# A nanobody against a Pseudochrobactrum DUF7683 domain protein

The nanobody covered a patch of strands and neighbouring loops on a DUF7683 domain-containing protein from Pseudochrobactrum, a surface where aromatic side chains lay among acidic ones. All structures and binding outcomes described here came from a predictive model, and none was measured.

Target sequence: MSGNVDYSAITWSVEIYEKDGDKFIKEYVIDKVSVSDIRRILNKNTYDSIFDTYFFDEEMANFFQNYIDEKIDLSKYDYFFGGYRK

Starting nanobody: QVQLVESGGGLVQTGDSLRLSCAASGRTKYTRVMGWFRQAPGKERELVAAIRFLDDSTYYADFAKGRFTISRDNAKNMLYLRMSSLKPEDTAVYYCAAKAFSAKDYSPEFFQYWGQGTQVTVSS

Modelled complex:
């Protein structure tokens, strides 16, 4: 059922915004993150869609820090995780 | 968290114009893209137009180019679709949709907020 989705066609990324004014800062493409790790951090089983947009909490920040070269600072920025098909 | 309510649908004649409106409420400050989709009986829901809030860029499906215009009023949390030169094949339920991600993939599976739809019927 959910296994019919071709996840190899999905680009995963993090979008970063200033907290005030919603100014876009940048996008980080998240390479080599597995779908199983994404489901674990989002608390989504194999029947759940994972194509929503997910606002960072501290647990997500700790996980995605492994993929992002610069320090994640939830006090200064809003971070959103999502996917798209190229 | 975001509620979307469409209005402005109805029965019109071929060649008429019609403007759809979508009122957004709730946690709208994180909305990055809004769009219009439509679904005719027995068909899949399809993109009509989208507007990206970051840069106000717009995207139109091929059938909509030159006939439909998407626009928004940020102060009023309103999204609009002006439809002109309407044809019977434009008959559908029209849905307002929103997502909190700026990426330019406007496939319906990436939109998380949906209105209940407004019927547009174009008679010959």
């Amino acid at each position: 059922m959910s296994g019919n989705v071709d996840y190899s066609a999905i680009t995963w990324s993090v979008e970063i915004y200033e907290k005030d004014g919603d100014k876009f800062i940048k996008e980080y493409v998240i390479d080599k993150v597995s779908v199983s790790d994404i489901r674990r951090i989002l608390n989504k089983n194999t029947y759940d869609s994972i194509f929503d947009t997910y606002f960072f909490d501290e647990e997500m920040a700790n996980f995605f820090q492994n993929y992002i070269d610069e320090k994640i600072d939830l006090s200064k920025y809003d971070y959103f995780f999502g996917g798209y098909r190229k | 968290q975001v509620q979307l309510v469409e209005s402005g649908g109805g029965l019109v004649q071929t060649g008429d114009s019609l403007r759809l409106s979508c009122a957004a409420s709730g946690r709208t400050k994180y909305t990055r893209v809004m769009g219009w989709f439509r679904q005719a009986p027995g068909k899949e829901r399809e993109l009509v137009a989208a507007i990206r809030f970051l840069d106000d860029s717009t995207y139109y499906a091929d059938f909509a180019k030159g006939r439909f215009t998407i626009s928004r009023d940020n102060a009023k949390n309103m999204l609009y679709l002006r439809m002109s030169s309407l044809k019977p094949e434009d008959t559908a339920v029209y849905y307002c949709a929103a997502k909190a991600f700026s990426a330019k993939d406007y496939s319906p599976e990436f939109f998380q907020y949906w209105g209940q739809g407004t019927q547009v019927t174009v008679s010959s």

Numbering runs sequentially along each chain, with no antibody scheme. Every change was made in the binder, and each variant was compared with the template, the best design up to that point.

## CDR1 and CDR2 on the target's aromatic residues

In R32Q + L54S, the replaced CDR1 Arg32 had lain against target Tyr17 and formed a salt bridge with Asp22, while Leu54 in CDR2 had touched target Phe24. The variant was predicted to bind worse. The model could not place it reliably, so its contacts were unknown, but losing a positive charge or a hydrophobic contact could have been responsible.

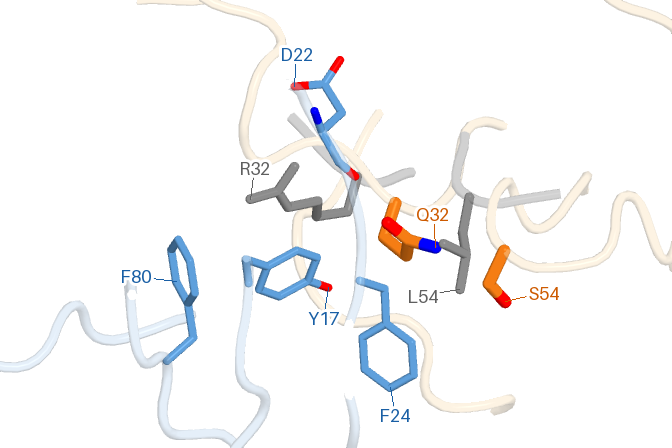
R32Q + L54S near target Tyr17, Asp22 and Phe24, with old side chains gray, new ones orange and target residues blue. Dashes in these pictures mark polar contacts in a single prediction; the description keeps to bonds found in a majority of the models.

Y30R + L54D removed the CDR1 ring that rested on target Phe80, along with the leucine on Phe24. This was expected to hurt binding, and no clear pose emerged. Charged groups probably made poor partners for these phenylalanines.

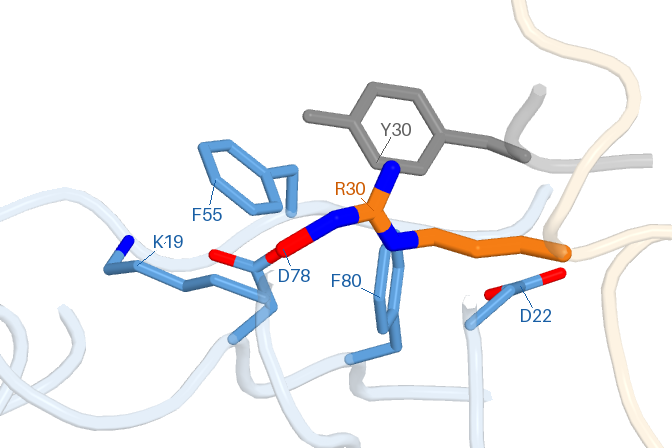
Y30R near target Asp22, Asp78 and Phe80.

## CDR3 across the strands

F101Y + F110Q altered two CDR3 rings. Phe101 had sat among target Glu15, Thr53, Phe80, Phe81 and Gly82, and Phe110 against Phe51, Gly83 and Tyr84. The pair was predicted to diminish binding and left the placement uncertain. Glycines let flat rings lie close to a strand, and added polar groups may have been costly to bury there.

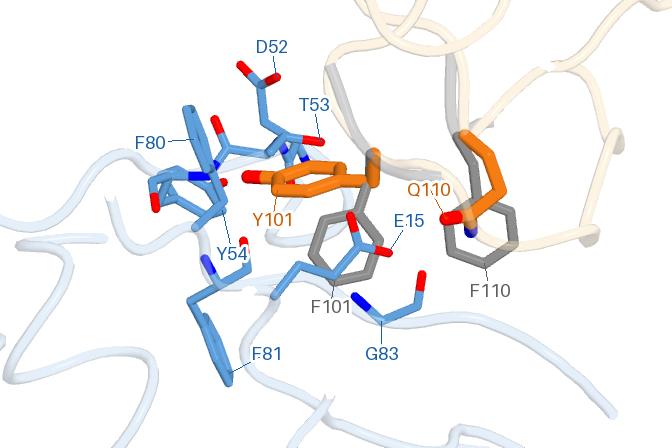
F101Y + F110Q overlaid on the earlier design's pose, near target Thr53, Phe80 and Gly83.

S102N + F110L changed Phe110 together with Ser102, which had hydrogen-bonded to target Tyr17 and, through its backbone, to Glu15. The result was expected to be a weaker binder and had no dependable pose. Asparagine may have been too long for the serine's site, or leucine unable to replace a flat ring.

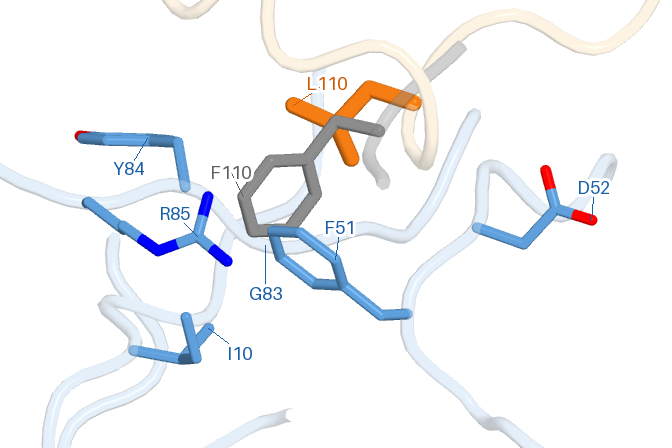
F110L near target Phe51, Gly83 and Tyr84.

## The rim and the centre

K29Y + S107W replaced CDR1 Lys29, which had only grazed target Asp22, and CDR3 Ser107, which had just reached target Arg85. The variant was predicted to bind better and became the template. Tyr29 lay against target Asp20 and Gly21 and hydrogen-bonded to Asp78, while Trp107 covered Val5, Phe51 and Arg85. Binder Arg32, Phe101 and Phe110 also picked up target Phe80, Ser13 and Arg85, respectively. The added surface apparently outweighed the loss of binder Glu109's salt bridge to Arg85.

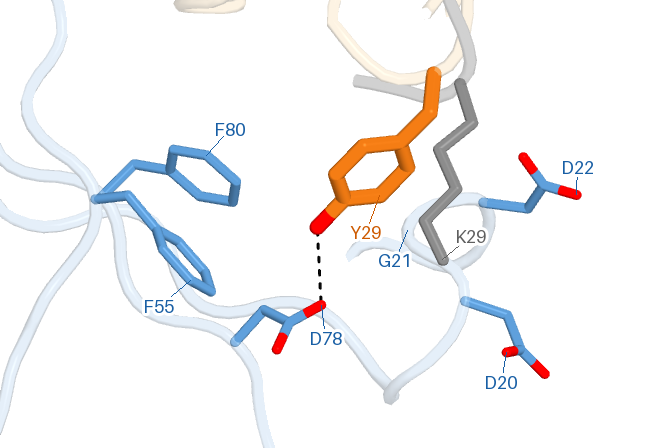
K29Y near target Asp20, Gly21 and Asp78.

Y30E + F101L took away two rings that both touched target Phe80. Predicted binding was far worse, with no settled orientation. Leucine probably filled the broad Phe101 site poorly, and glutamate may have been repelled by nearby target acids.

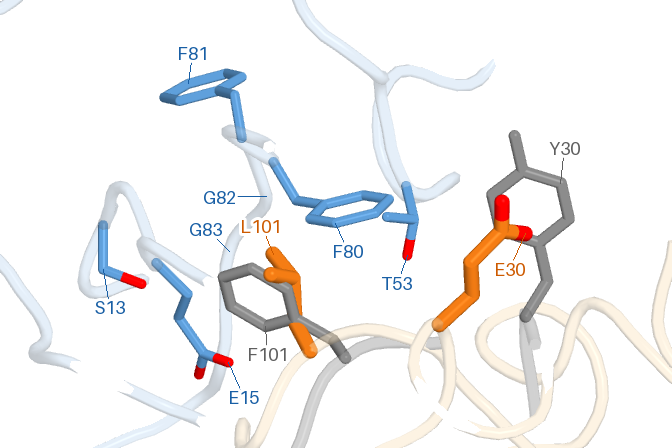
Y30E + F101L near target Glu15, Thr53 and Phe80.

E109I + F110V involved binder Glu109, now only brushing target Phe51, and Phe110, which spanned Phe51, Gly83, Tyr84 and Arg85. The changes were expected to hurt greatly. No reliable complex was obtained, but valine was plausibly too short to cover that stretch.

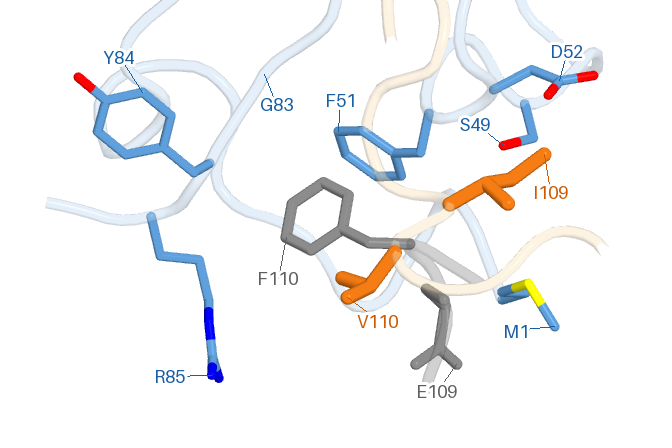
E109I + F110V overlaid on the earlier design's pose, near target Phe51, Gly83 and Tyr84.

Y29K + W107G removed the tyrosine bonded to target Asp78 and the tryptophan on Val5, Phe51 and Arg85. This variant was expected to be a much weaker binder, and its position was unresolved. It presumably surrendered the recently gained surface, and glycine may also have loosened CDR3.

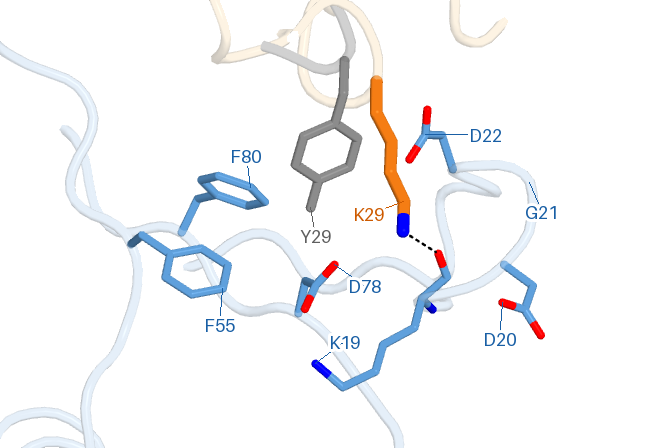
Y29K near target Asp20, Gly21 and Asp78.

R32V + F101Y changed the central Phe101 and Arg32, which by now touched target Tyr17 and Phe80 and hydrogen-bonded to the Gly21 backbone. The combination was predicted to diminish binding sharply and gave no trustworthy pose. Valine lacked arginine's reach, and the tyrosine hydroxyl may have crowded its site.

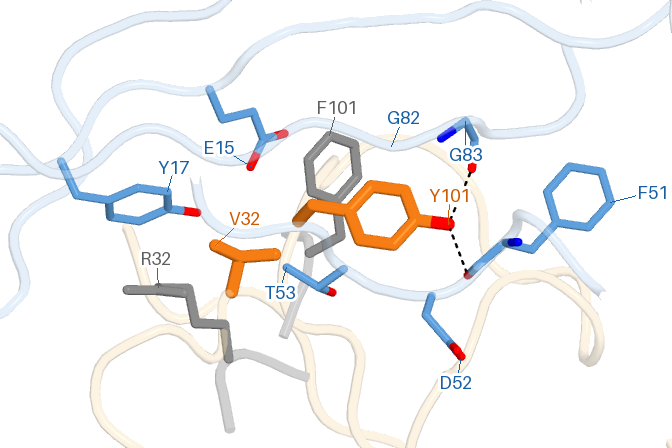
R32V + F101Y near target Glu15, Tyr17 and Thr53.

W107S + Q112E restored the original serine in place of the ring on target Val5, Phe51 and Arg85. It also replaced CDR3 Gln112, which had touched target Asp52 and hydrogen-bonded to Thr53. The variant was predicted to bind much worse and could not be positioned with confidence. Beyond the lost ring, a negative charge beside Asp52 was a likely liability.

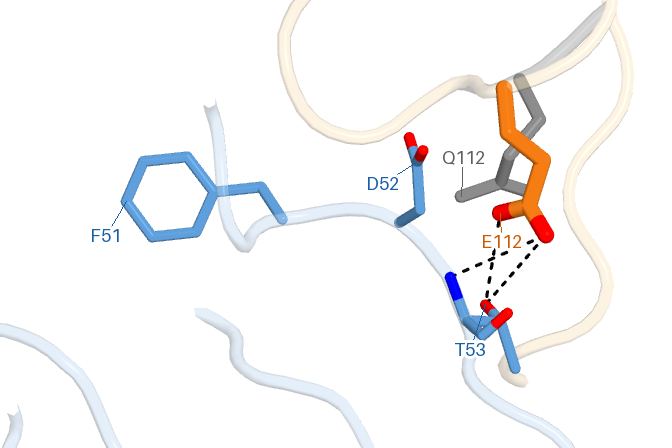
Q112E near target Phe51, Asp52 and Thr53.

L54F + A103D enlarged the leucine on target Phe24 and the CDR3 alanine that touched Tyr84 and made a backbone hydrogen bond to Glu15. A far weaker binder was expected, with its pose in doubt. Aspartate may have repelled Glu15, or the new ring may have been too bulky.

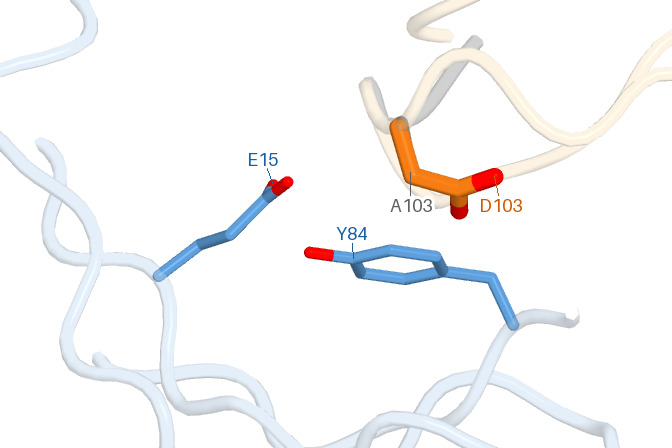
A103D near target Glu15 and Tyr84.

F101V + S102L replaced the ring over the target strands and the serine bonded to Glu15 and Tyr17. This was expected to hurt severely, and the model found no convincing fit. Valine would cover less surface, and leucine had no hydroxyl to offer Tyr17.

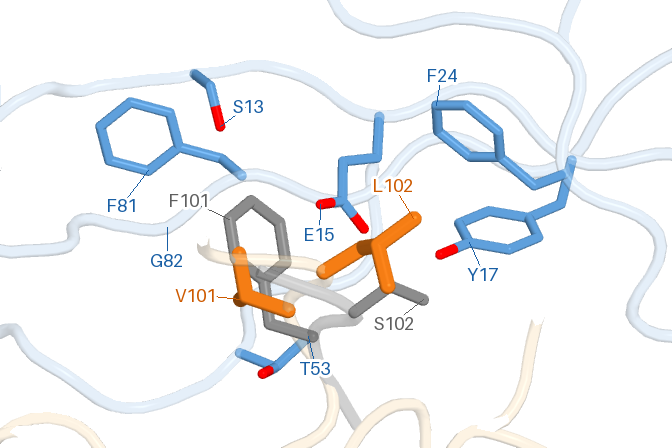
F101V + S102L near target Glu15, Tyr17 and Gly82.

## CDR1 and CDR3 by the charged edges

Y30H + R32Q changed two binder residues that shared target Phe80, with Arg32 also reaching Tyr17 and Gly21. The design was predicted to bind far worse, without a well-defined pose. Both replacements were shorter and may have left that aromatic patch poorly covered.

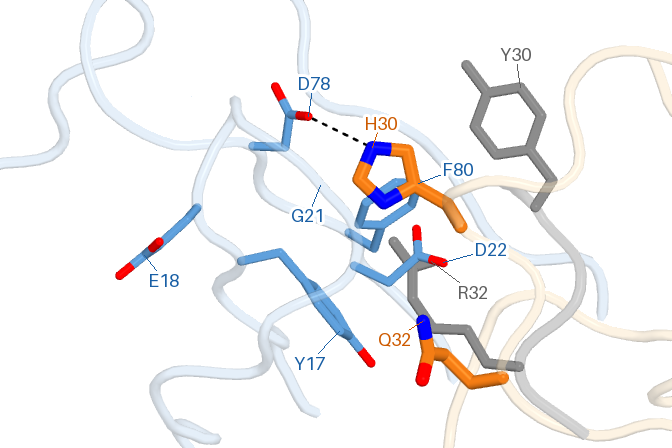
Y30H + R32Q near target Tyr17, Gly21 and Phe80.

Y29R + D105E replaced Tyr29, on target Asp20, Gly21 and Asp78, and CDR3 Asp105, which touched Tyr84 and held Arg85 through a salt bridge and a hydrogen bond to its backbone. The pair was predicted to boost binding and was carried forward. Arg29 formed a salt bridge with Asp78 and lay on Phe80, while Glu105 kept the aspartate's contacts. Binder Arg32 regained its salt bridge to Asp22, although it and Tyr30 left Phe80, and Phe110 left Arg85. Better charge pairing was a plausible cause, but neither change was tested alone.

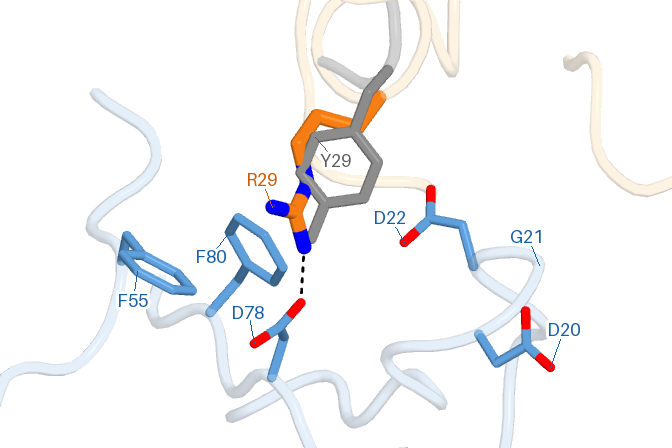
Y29R near target Asp22, Asp78 and Phe80.

F101Y + F110W enlarged the binder rings lying over target Gly82 and Gly83. Binding was predicted to be much worse, and the complex was poorly defined. Even with aromatic character retained, at least one site apparently could not accept a larger, more polar ring.

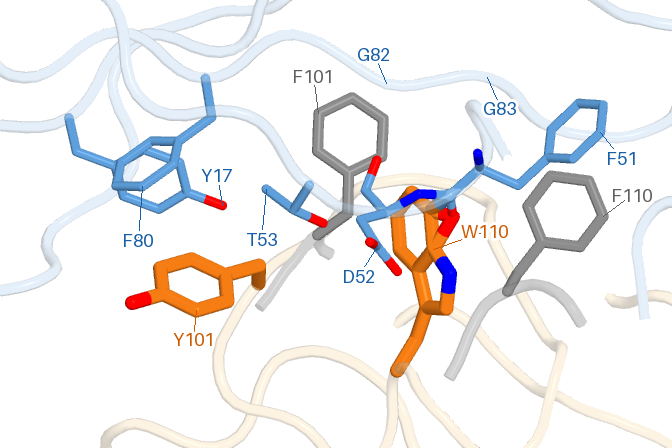
F101Y + F110W near target Phe51, Gly82 and Gly83.

R32Y + W107V replaced the arginine on target Tyr17 and Asp22 and the tryptophan, now on Val5 and Arg85. It was expected to be a far weaker binder and lacked a reliable placement. The loss of positive charge near an acidic loop, or of a ring against Arg85, may have been to blame.

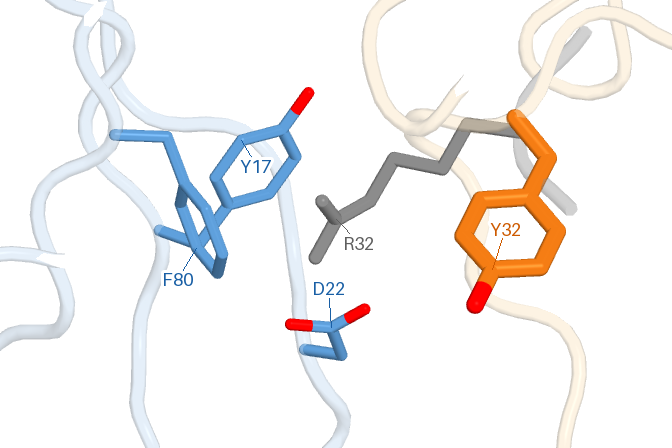
R32Y overlaid on the earlier design's pose, near target Tyr17, Asp22 and Phe80.

A100E + W107H changed CDR3 Ala100, which touched target Thr53, and the same tryptophan on Val5 and Arg85. The variant was predicted to bind far better and became the template. Glu100 stayed on Thr53, and His107 kept only Arg85. Binder Tyr30 returned to Phe80, and Glu109 settled against target Met1 and Phe51, but Arg29 lost its steady contacts and Arg32 its salt bridge. A smaller ring may have let CDR3 seat more comfortably, though the contacts did not explain so large a gain.

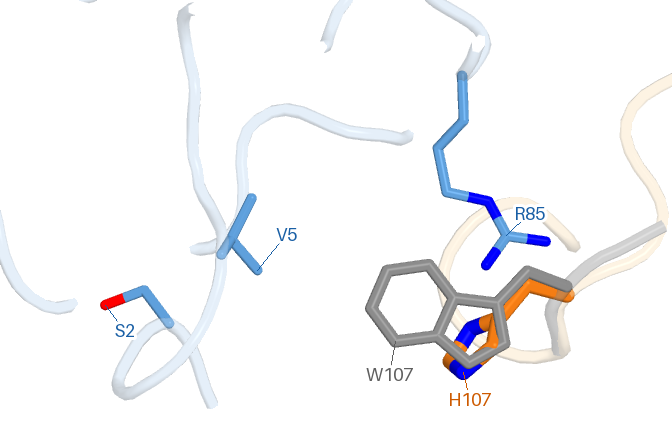
W107H near target Ser2, Val5 and Arg85.

R29F + F101A replaced Arg29, now without a steady partner, and Phe101, still among target Glu15, Thr53, Phe80, Phe81 and Gly82. The changes were predicted to diminish binding greatly, and no firm pose remained. The gap left by alanine was the likelier cause.

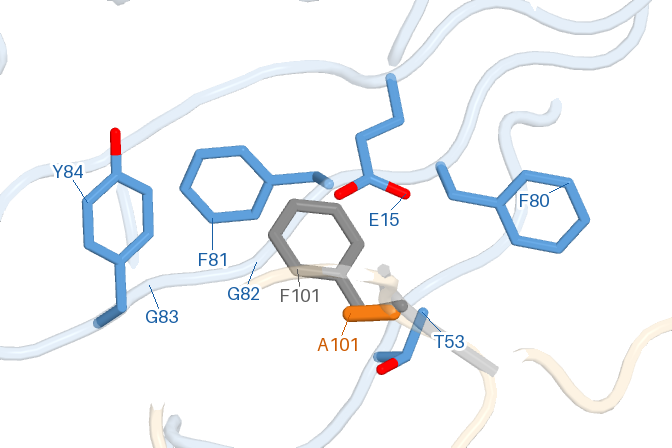
F101A overlaid on the earlier design's pose, near target Thr53, Phe80 and Gly82.

## The whole interface

The best design overall carried K29R + A100E + D105E + S107H relative to the start. It was predicted to bind far better than the starting nanobody, and its interface was modelled with confidence.

Final nanobody: QVQLVESGGGLVQTGDSLRLSCAASGRTRYTRVMGWFRQAPGKERELVAAIRFLDDSTYYADFAKGRFTISRDNAKNMLYLRMSSLKPEDTAVYYCAAKEFSAKEYHPEFFQYWGQGTQVTVSS

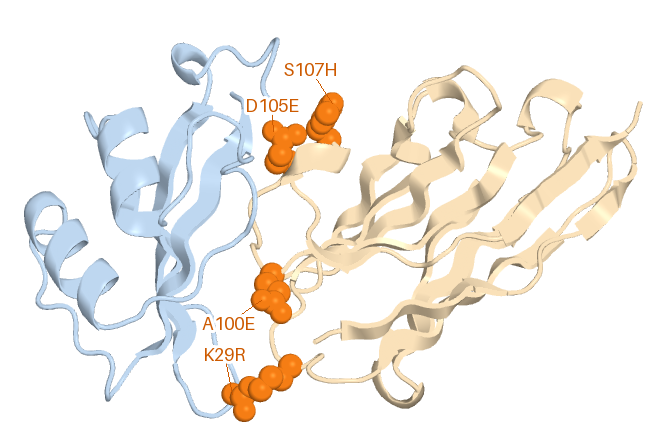
The final complex, with the target pale blue, the binder pale orange and side chains that differ from the start as orange spheres.

## What the target wants from a binder

The predictions favored a CDR3 with phenylalanines at 101 and 110, lying over target Gly82 and Gly83 and their aromatic neighbours. They also favored small residues at binder 102 and 103, whose backbones bonded to target Glu15, with the Ser102 hydroxyl meeting Tyr17. Around this centre, binder Tyr30 on Phe80, Arg32 on Tyr17, Leu54 on Phe24 and Gln112 on Asp52 and Thr53 were worth keeping. Every variant that altered one of these residues was predicted to bind worse, although paired changes left individual blame uncertain.

The rim offered more freedom. Target Arg85 suited an acid at binder 105 and a ring at 107, with histidine plus Glu100 giving the best predicted result. Tyrosine and arginine at binder 29 each appeared in an improved design, though that position ended without a steady contact. The predictions argued against resizing the two phenylalanines, shortening Arg32, or placing new acids beside target Glu15 or Asp52.